The binder covers a mostly helical surface of a bacterial Sel1 repeat family protein, where tyrosines, a histidine and a phenylalanine lie alongside small nonpolar side chains and several lysines. The binder is an antibody Fv, and its residues are marked VH or VL; unmarked residues belong to the target. Numbering is sequential along each chain and follows no antibody scheme. Every structure and binding effect described here is a computational prediction, not a measurement.

Target sequence: MKSATHATSLFTAIPLSLLLLAGCSSTTQQEEQLNNPDWVMEKVEEAYKKKEYERAFHLLFPVAVAGDARAQYTLGYLYHHGFGVEKDDQQAMQWIQRAAAQGHAKAIKALKNR

Starting design: VH: QVQLQQPGAELVQPGTSVRLSCKASGYSFTIYKMHWVKQRPGQGLEWIGEIFPYDGETNYNEKFKTKATLTVDKSSSTAYMQLSSLTSEDSAVYYCTRSNVFYDDFDYWGQGTLVTVSA VL: DIQMTQSPASLSASVGETVTITCRASGNIYNLLAWYQQKQGKSPQLLVYNAKELADGVPSRFSGSESGTQYSLKINSLQPEDFGSYYCQHFFDNPYTFGSGTKLELK

At the start, VH Ile31, VH Val101 and VH Phe102 gather around the target's Tyr48, while VH Phe52 and VH Tyr54 meet Phe83. The light chain lies over the stretch from Ala105 to Lys112. VH Asp104 forms salt bridges with Lys106 and Lys109, as VL Asp93 does with Lys112. Each step mutates the best design so far and is judged against it.

Is VH Tyr54His predicted to be a gain-of-affinity mutation? Yes, computed affinity improves, and the mutation is carried forward. Both the old and the new ring at this CDR-H2 position rest against the target's Phe83. Histidine keeps a flat aromatic face in a smaller, more polar side chain, which may fit better here, but the contacts alone do not explain the gain.

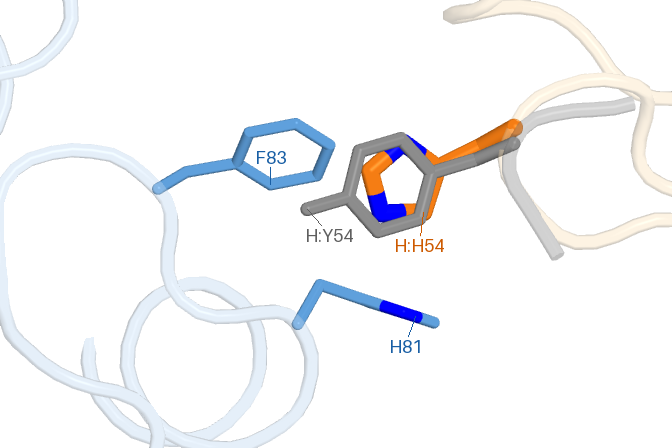
VH Tyr54His is shown beside His81 and Phe83, with the old side chain gray, the new one orange and the target's residues blue. Dashes in these pictures mark polar contacts in a single prediction; a bond that most other predictions lack is treated as absent in the text.

True or false: the VH Met34Ile variant is expected to outperform the best design so far in binding the target. False, the prediction is roughly a tie, so methionine stays. Neither side chain at this CDR-H1 position makes lasting contact with the target, which probably leaves the interface indifferent to the exchange.

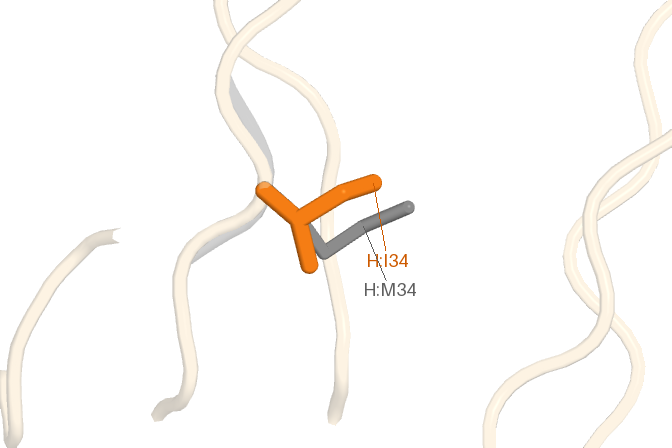
VH Met34Ile is shown, with no target residue near enough to be drawn.

Could VH Ser28Ala cost the binder some of its grip? No, the modelled grip stays about as before, and the mutation is not kept. In CDR-H1, serine only grazes Lys49 and Lys51, whereas alanine settles against Lys51. VH Ile31 also reaches Phe83, and VH His54 gains a hydrogen bond to the backbone of His81. Added contacts need not add up to better predicted binding.

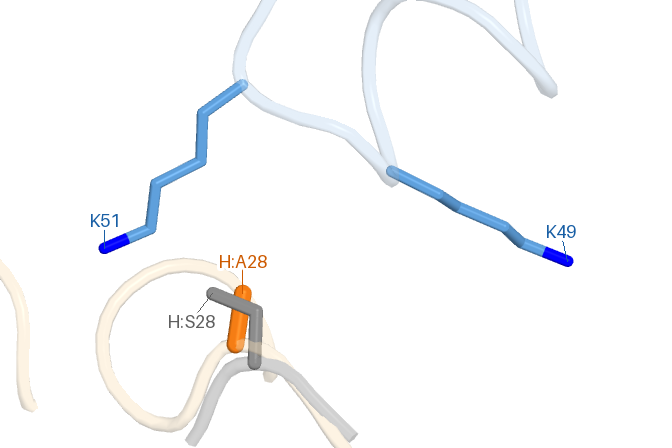
VH Ser28Ala is shown with the target's Lys49 and Lys51.

In which direction does VH Asp55Glu push predicted binding? Nowhere much; it stays put, and aspartate remains. The longer glutamate turns a glancing approach from CDR-H2 to His81 into a closer contact with a hydrogen bond. The cost of ordering a flexible side chain and drawing it out of water may cancel that benefit.

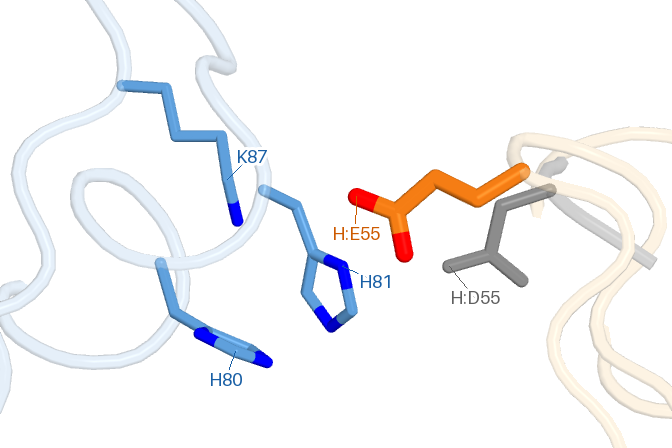
VH Asp55Glu is shown with the target's His80, His81 and Lys87.

True or false: relative to the best design so far, VH Ser28Arg would favor binding. False; it is predicted to disfavor binding strongly, and is dropped. Where serine hardly reaches the target, arginine lies along Lys49, Lys50 and Lys51 and donates a hydrogen bond to the backbone of Lys49. It also brings its positive charge close to that of Lys51, and the repulsion probably outweighs the new contacts.

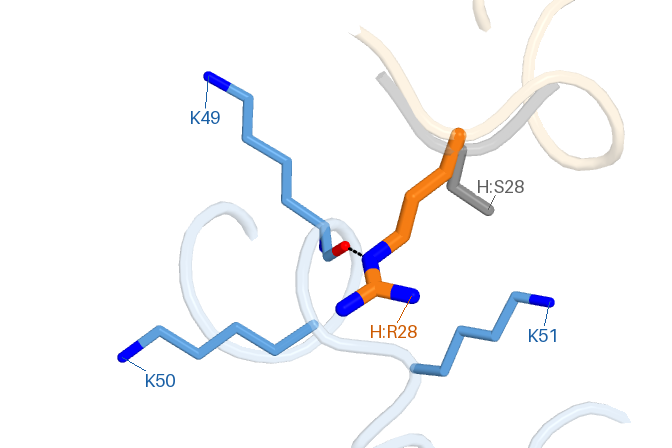
VH Ser28Arg is shown with the target's Lys49, Lys50 and Lys51.

Which better describes the VH Ile31Trp/Tyr32Gln/Phe102Asn variant: a stronger binder than the best design so far, or a weaker one? A far weaker one, by prediction, and it is discarded. Beforehand, VH Ile31 contacts Tyr48 and Lys49, VH Tyr32 brushes Lys49, and VH Phe102 leans on Tyr48 and Thr74. The variant cannot be placed reliably on the target, so its contacts are unknown. Added bulk in CDR-H1 and a lost ring in CDR-H3 might spoil the fit around Tyr48, but no single mutation can be blamed.

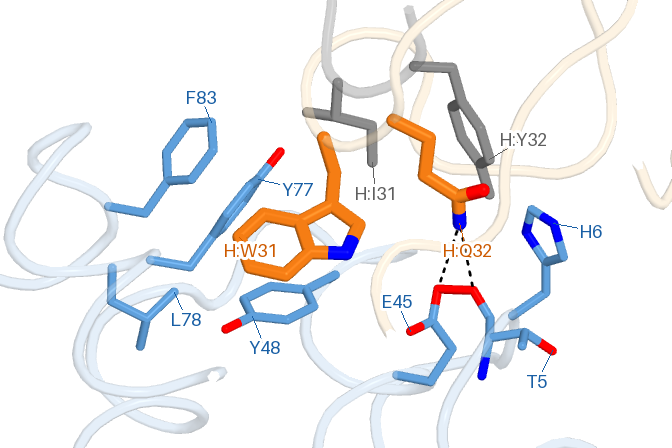
VH Ile31Trp/Tyr32Gln is shown with target residues including Glu45, Tyr48, Tyr77 and Phe83.

Is VH Phe102Leu predicted to be a gain-of-affinity mutation? No, it reduces computed affinity, so phenylalanine stays. Leucine preserves this CDR-H3 position's contact with Tyr48 and its backbone hydrogen bond to Lys106, but no longer reaches Thr74. Being hydrophobic seems insufficient: the larger, flat ring probably fills the space better.

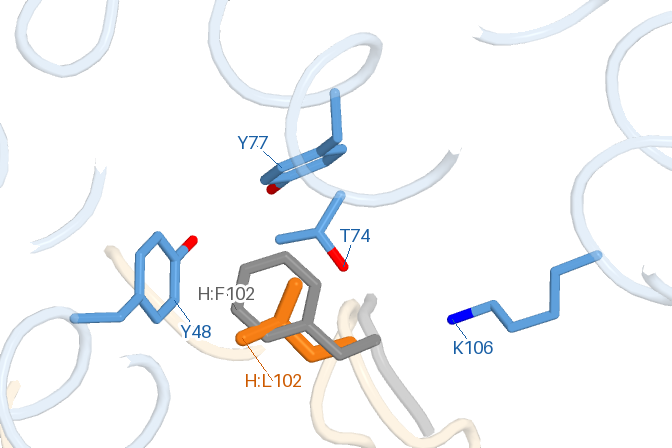
VH Phe102Leu is shown with the target's Tyr48, Thr74, Tyr77 and Lys106.

True or false: the VH Phe102Gly variant is expected to outperform the best design so far. False, it is predicted to underperform by a wide margin, and is set aside. The backbone still bonds to Lys106, but the contacts with Tyr48 and Thr74 vanish with the side chain. New contacts of VH Ile31 with Tyr53 and VL Leu32 with Lys106 do not compensate. The decline from phenylalanine to leucine to glycine suggests that side-chain packing matters here, and glycine may also loosen the loop.

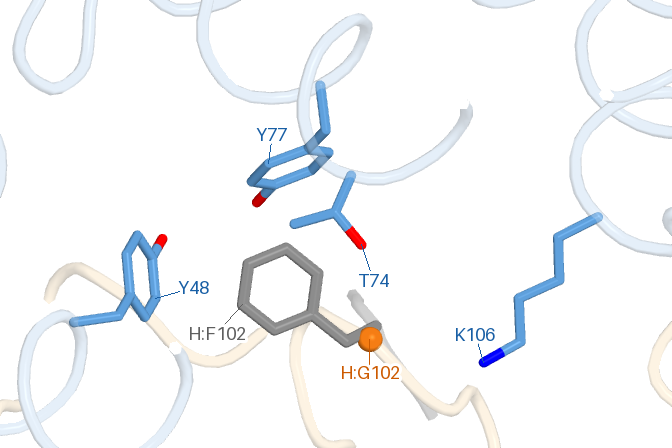
VH Phe102Gly is shown with the target's Tyr48, Thr74, Tyr77 and Lys106.

Could VH Phe102Pro/Tyr103Phe, together with VL Tyr30Phe, cost the binder some of its grip? Yes, the modelled grip loosens, and none is kept. Proline retains the Tyr48 contact and the backbone bond to Lys106, but trades Thr74 for Tyr77. VH Phe103 presses on Glu45 and Tyr48, where tyrosine only skims Glu45 and Lys106, and VL Phe30 covers Ala105 and Ile108 just as tyrosine does. VH Asp104 loses its salt bridge with Lys109. That loss or the missing ring at VH position 102 could be responsible, but this step cannot separate the causes.

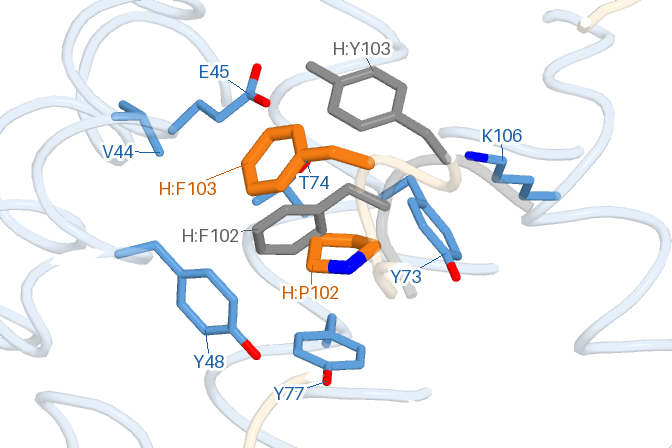
VH Phe102Pro/Tyr103Phe is shown with target residues including Glu45, Tyr48, Thr74, Tyr77 and Lys106.

In which direction does VH Ser28Ala/Ile31Pro/Asn100Asp push predicted binding? Upward, and all three mutations are carried forward. VH Ala28 again meets Lys51. VH Pro31 keeps isoleucine's contact with Tyr48, exchanges Lys49 for Lys51 and adds a hydrogen bond from its own backbone to Tyr48. In CDR-H3, VH Asn100 has no steady partner, and its replacement sits near the like-charged Glu45, which looks unfavorable. Since the alanine alone makes little difference, the gain probably needs at least one of the others. Proline may steady CDR-H1, though no variant isolates it.

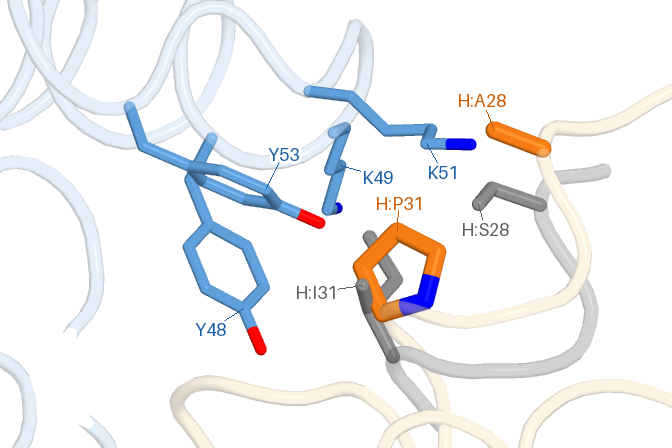
VH Ser28Ala/Ile31Pro is shown with the target's Tyr48, Lys49, Lys51 and Tyr53.

True or false: relative to the best design so far, VH Asp55Asn would favor binding. False; predicted binding is essentially unaffected, and aspartate stays. Both side chains make only faint contact with His81. With the earlier glutamate result, this suggests that neither the charge nor a little extra length matters much here.

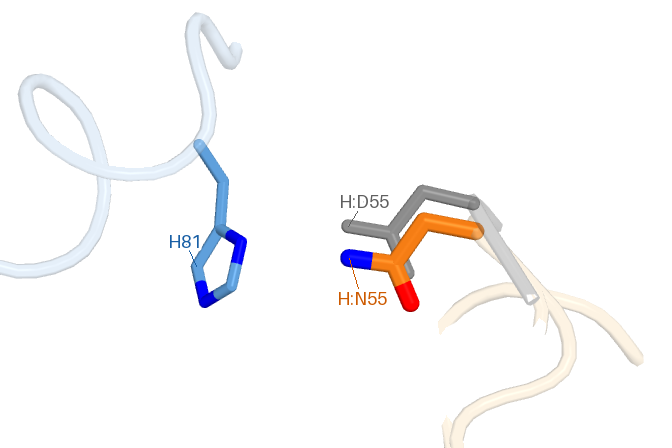
VH Asp55Asn is shown with the target's His81.

Which better describes the VL Phe92Asn variant: a stronger binder or a weaker one? A much weaker one in the prediction, so phenylalanine is retained. Its ring in CDR-L3 lies against Ile108, Lys109 and Lys112, whereas the asparagine variant yields no trustworthy bound arrangement. Lysines have long hydrocarbon stems, which together with isoleucine plausibly form a nonpolar bed that a small amide cannot cover.

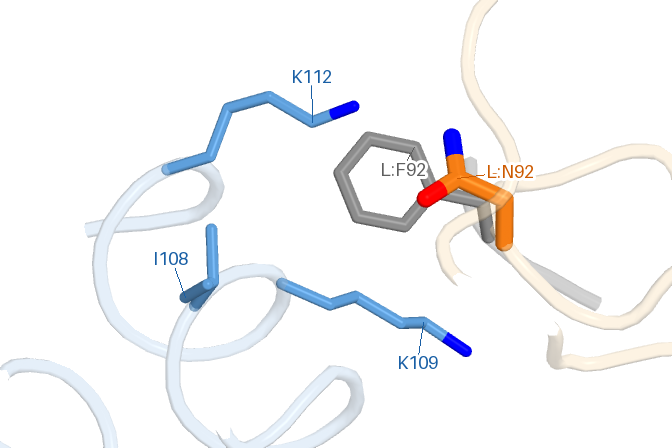
VL Phe92Asn is shown with the target's Ile108, Lys109 and Lys112.

Is VH Tyr32Arg/Asp100Glu/Val101Gln predicted to be a gain-of-affinity combination? No, computed affinity falls sharply, and it is dropped. Arginine replaces a ring that now rests on Lys49 with a positive charge near that lysine. Glutamate escapes aspartate's closeness to Glu45 but finds no steady partner. Glutamine still touches Tyr48, yet lacks valine's backbone hydrogen bond to Lys106. Elsewhere, VH Pro31 loses Lys51, while VH His54 bonds to the backbone of His81, VH Phe102 reaches Tyr77 and VL Leu32 reaches Lys106. Repulsion and the lost bond are plausible causes, though neither is tested alone.

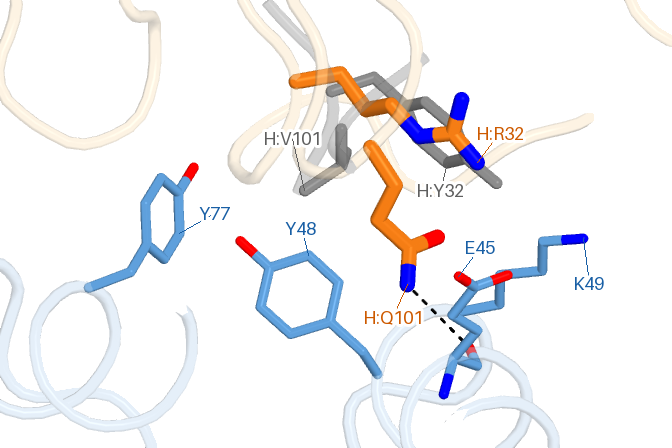
VH Tyr32Arg/Val101Gln is shown with the target's Glu45, Tyr48, Lys49 and Tyr77.

True or false: the VL Leu32Lys variant is expected to outperform the best design so far. False, it is predicted to fall far short, and leucine stays. From CDR-L1, leucine nestles against Ala105 and Lys109. The lysine variant's position on the target is uncertain, but a positive charge facing Lys106 and Lys109, in place of a nonpolar contact, is a likely source of trouble.

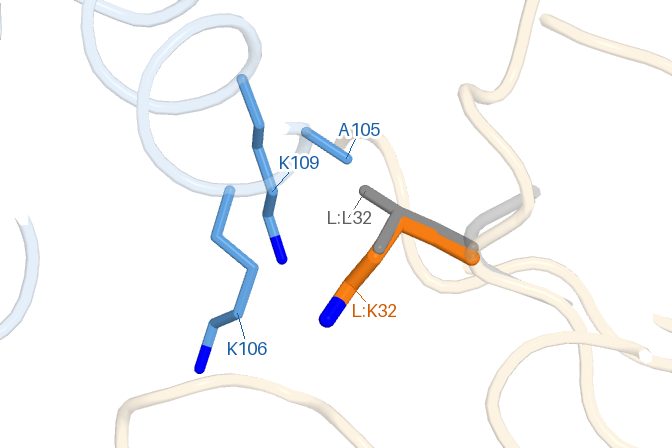
VL Leu32Lys, laid onto the earlier design's pose, is shown with the target's Ala105, Lys106 and Lys109.

Could VH Tyr32Gln cost the binder some of its grip? No, the modelled grip tightens, and the mutation is kept. Glutamine only brushes Lys49, where tyrosine lies against it, but VH Pro31 gains contact with Tyr53, VH Phe102 with Lys49 and VH Tyr103 with Glu45. Removing the ring may let its neighbors settle more closely. The same mutation appears in the discarded VH Ile31Trp/Tyr32Gln/Phe102Asn variant, so a poor combination does not condemn each of its members.

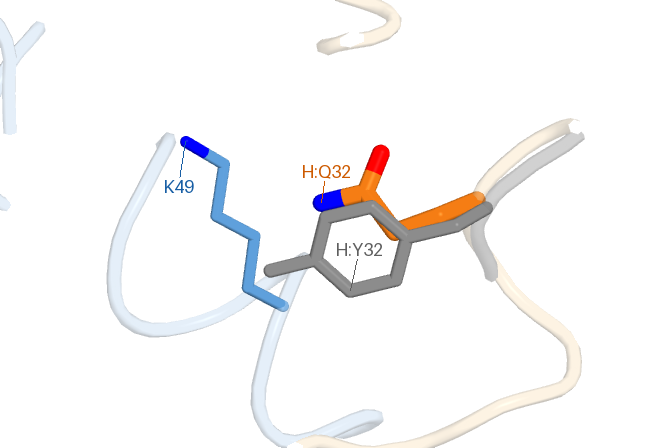
VH Tyr32Gln is shown with the target's Lys49.

The best design overall carries VH Ser28Ala/Ile31Pro/Tyr32Gln/Tyr54His/Asn100Asp and an unchanged VL. It is predicted to bind far better than the start, with a confidently modelled interface in which VH Asp100 forms a salt bridge with Lys49 and VH Tyr103 a hydrogen bond with Glu45.

Final design: VH: QVQLQQPGAELVQPGTSVRLSCKASGYAFTPQKMHWVKQRPGQGLEWIGEIFPHDGETNYNEKFKTKATLTVDKSSSTAYMQLSSLTSEDSAVYYCTRSDVFYDDFDYWGQGTLVTVSA VL: DIQMTQSPASLSASVGETVTITCRASGNIYNLLAWYQQKQGKSPQLLVYNAKELADGVPSRFSGSESGTQYSLKINSLQPEDFGSYYCQHFFDNPYTFGSGTKLELK

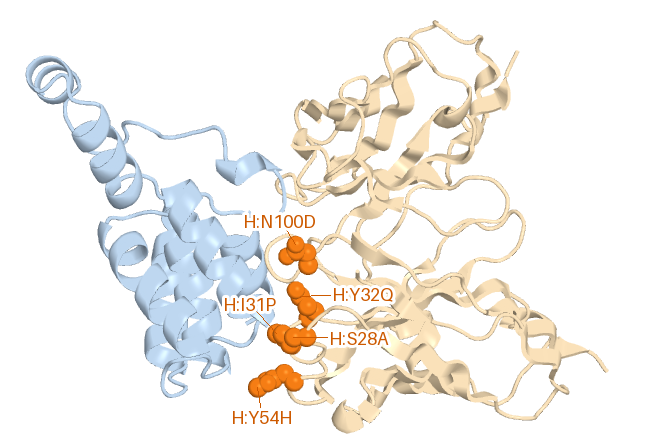
The whole final complex is shown with the target pale blue, the binder pale orange and the side chains that differ from the start as orange spheres.

The predictions favor a binder that combines close nonpolar packing with acidic partners for the target's lysines. Around Tyr48, they favor VH Pro31, VH Val101 and a full aromatic ring at VH Phe102, with glutamine preferred to tyrosine at VH position 32. At Phe83, the rings of VH Phe52 and VH His54 supply the contact. From Ala105 to Lys112, they favor the hydrophobic VL Leu32 and VL Phe92, accompanied by salt bridges from VH Asp104 and VL Asp93. VH positions 34 and 55 tolerate the conservative changes tried. What the predictions disfavor is shrinking VH Phe102, replacing VL Phe92 with a small polar residue, or placing positive charge beside the target's lysines, as at VH position 28 and VL position 32.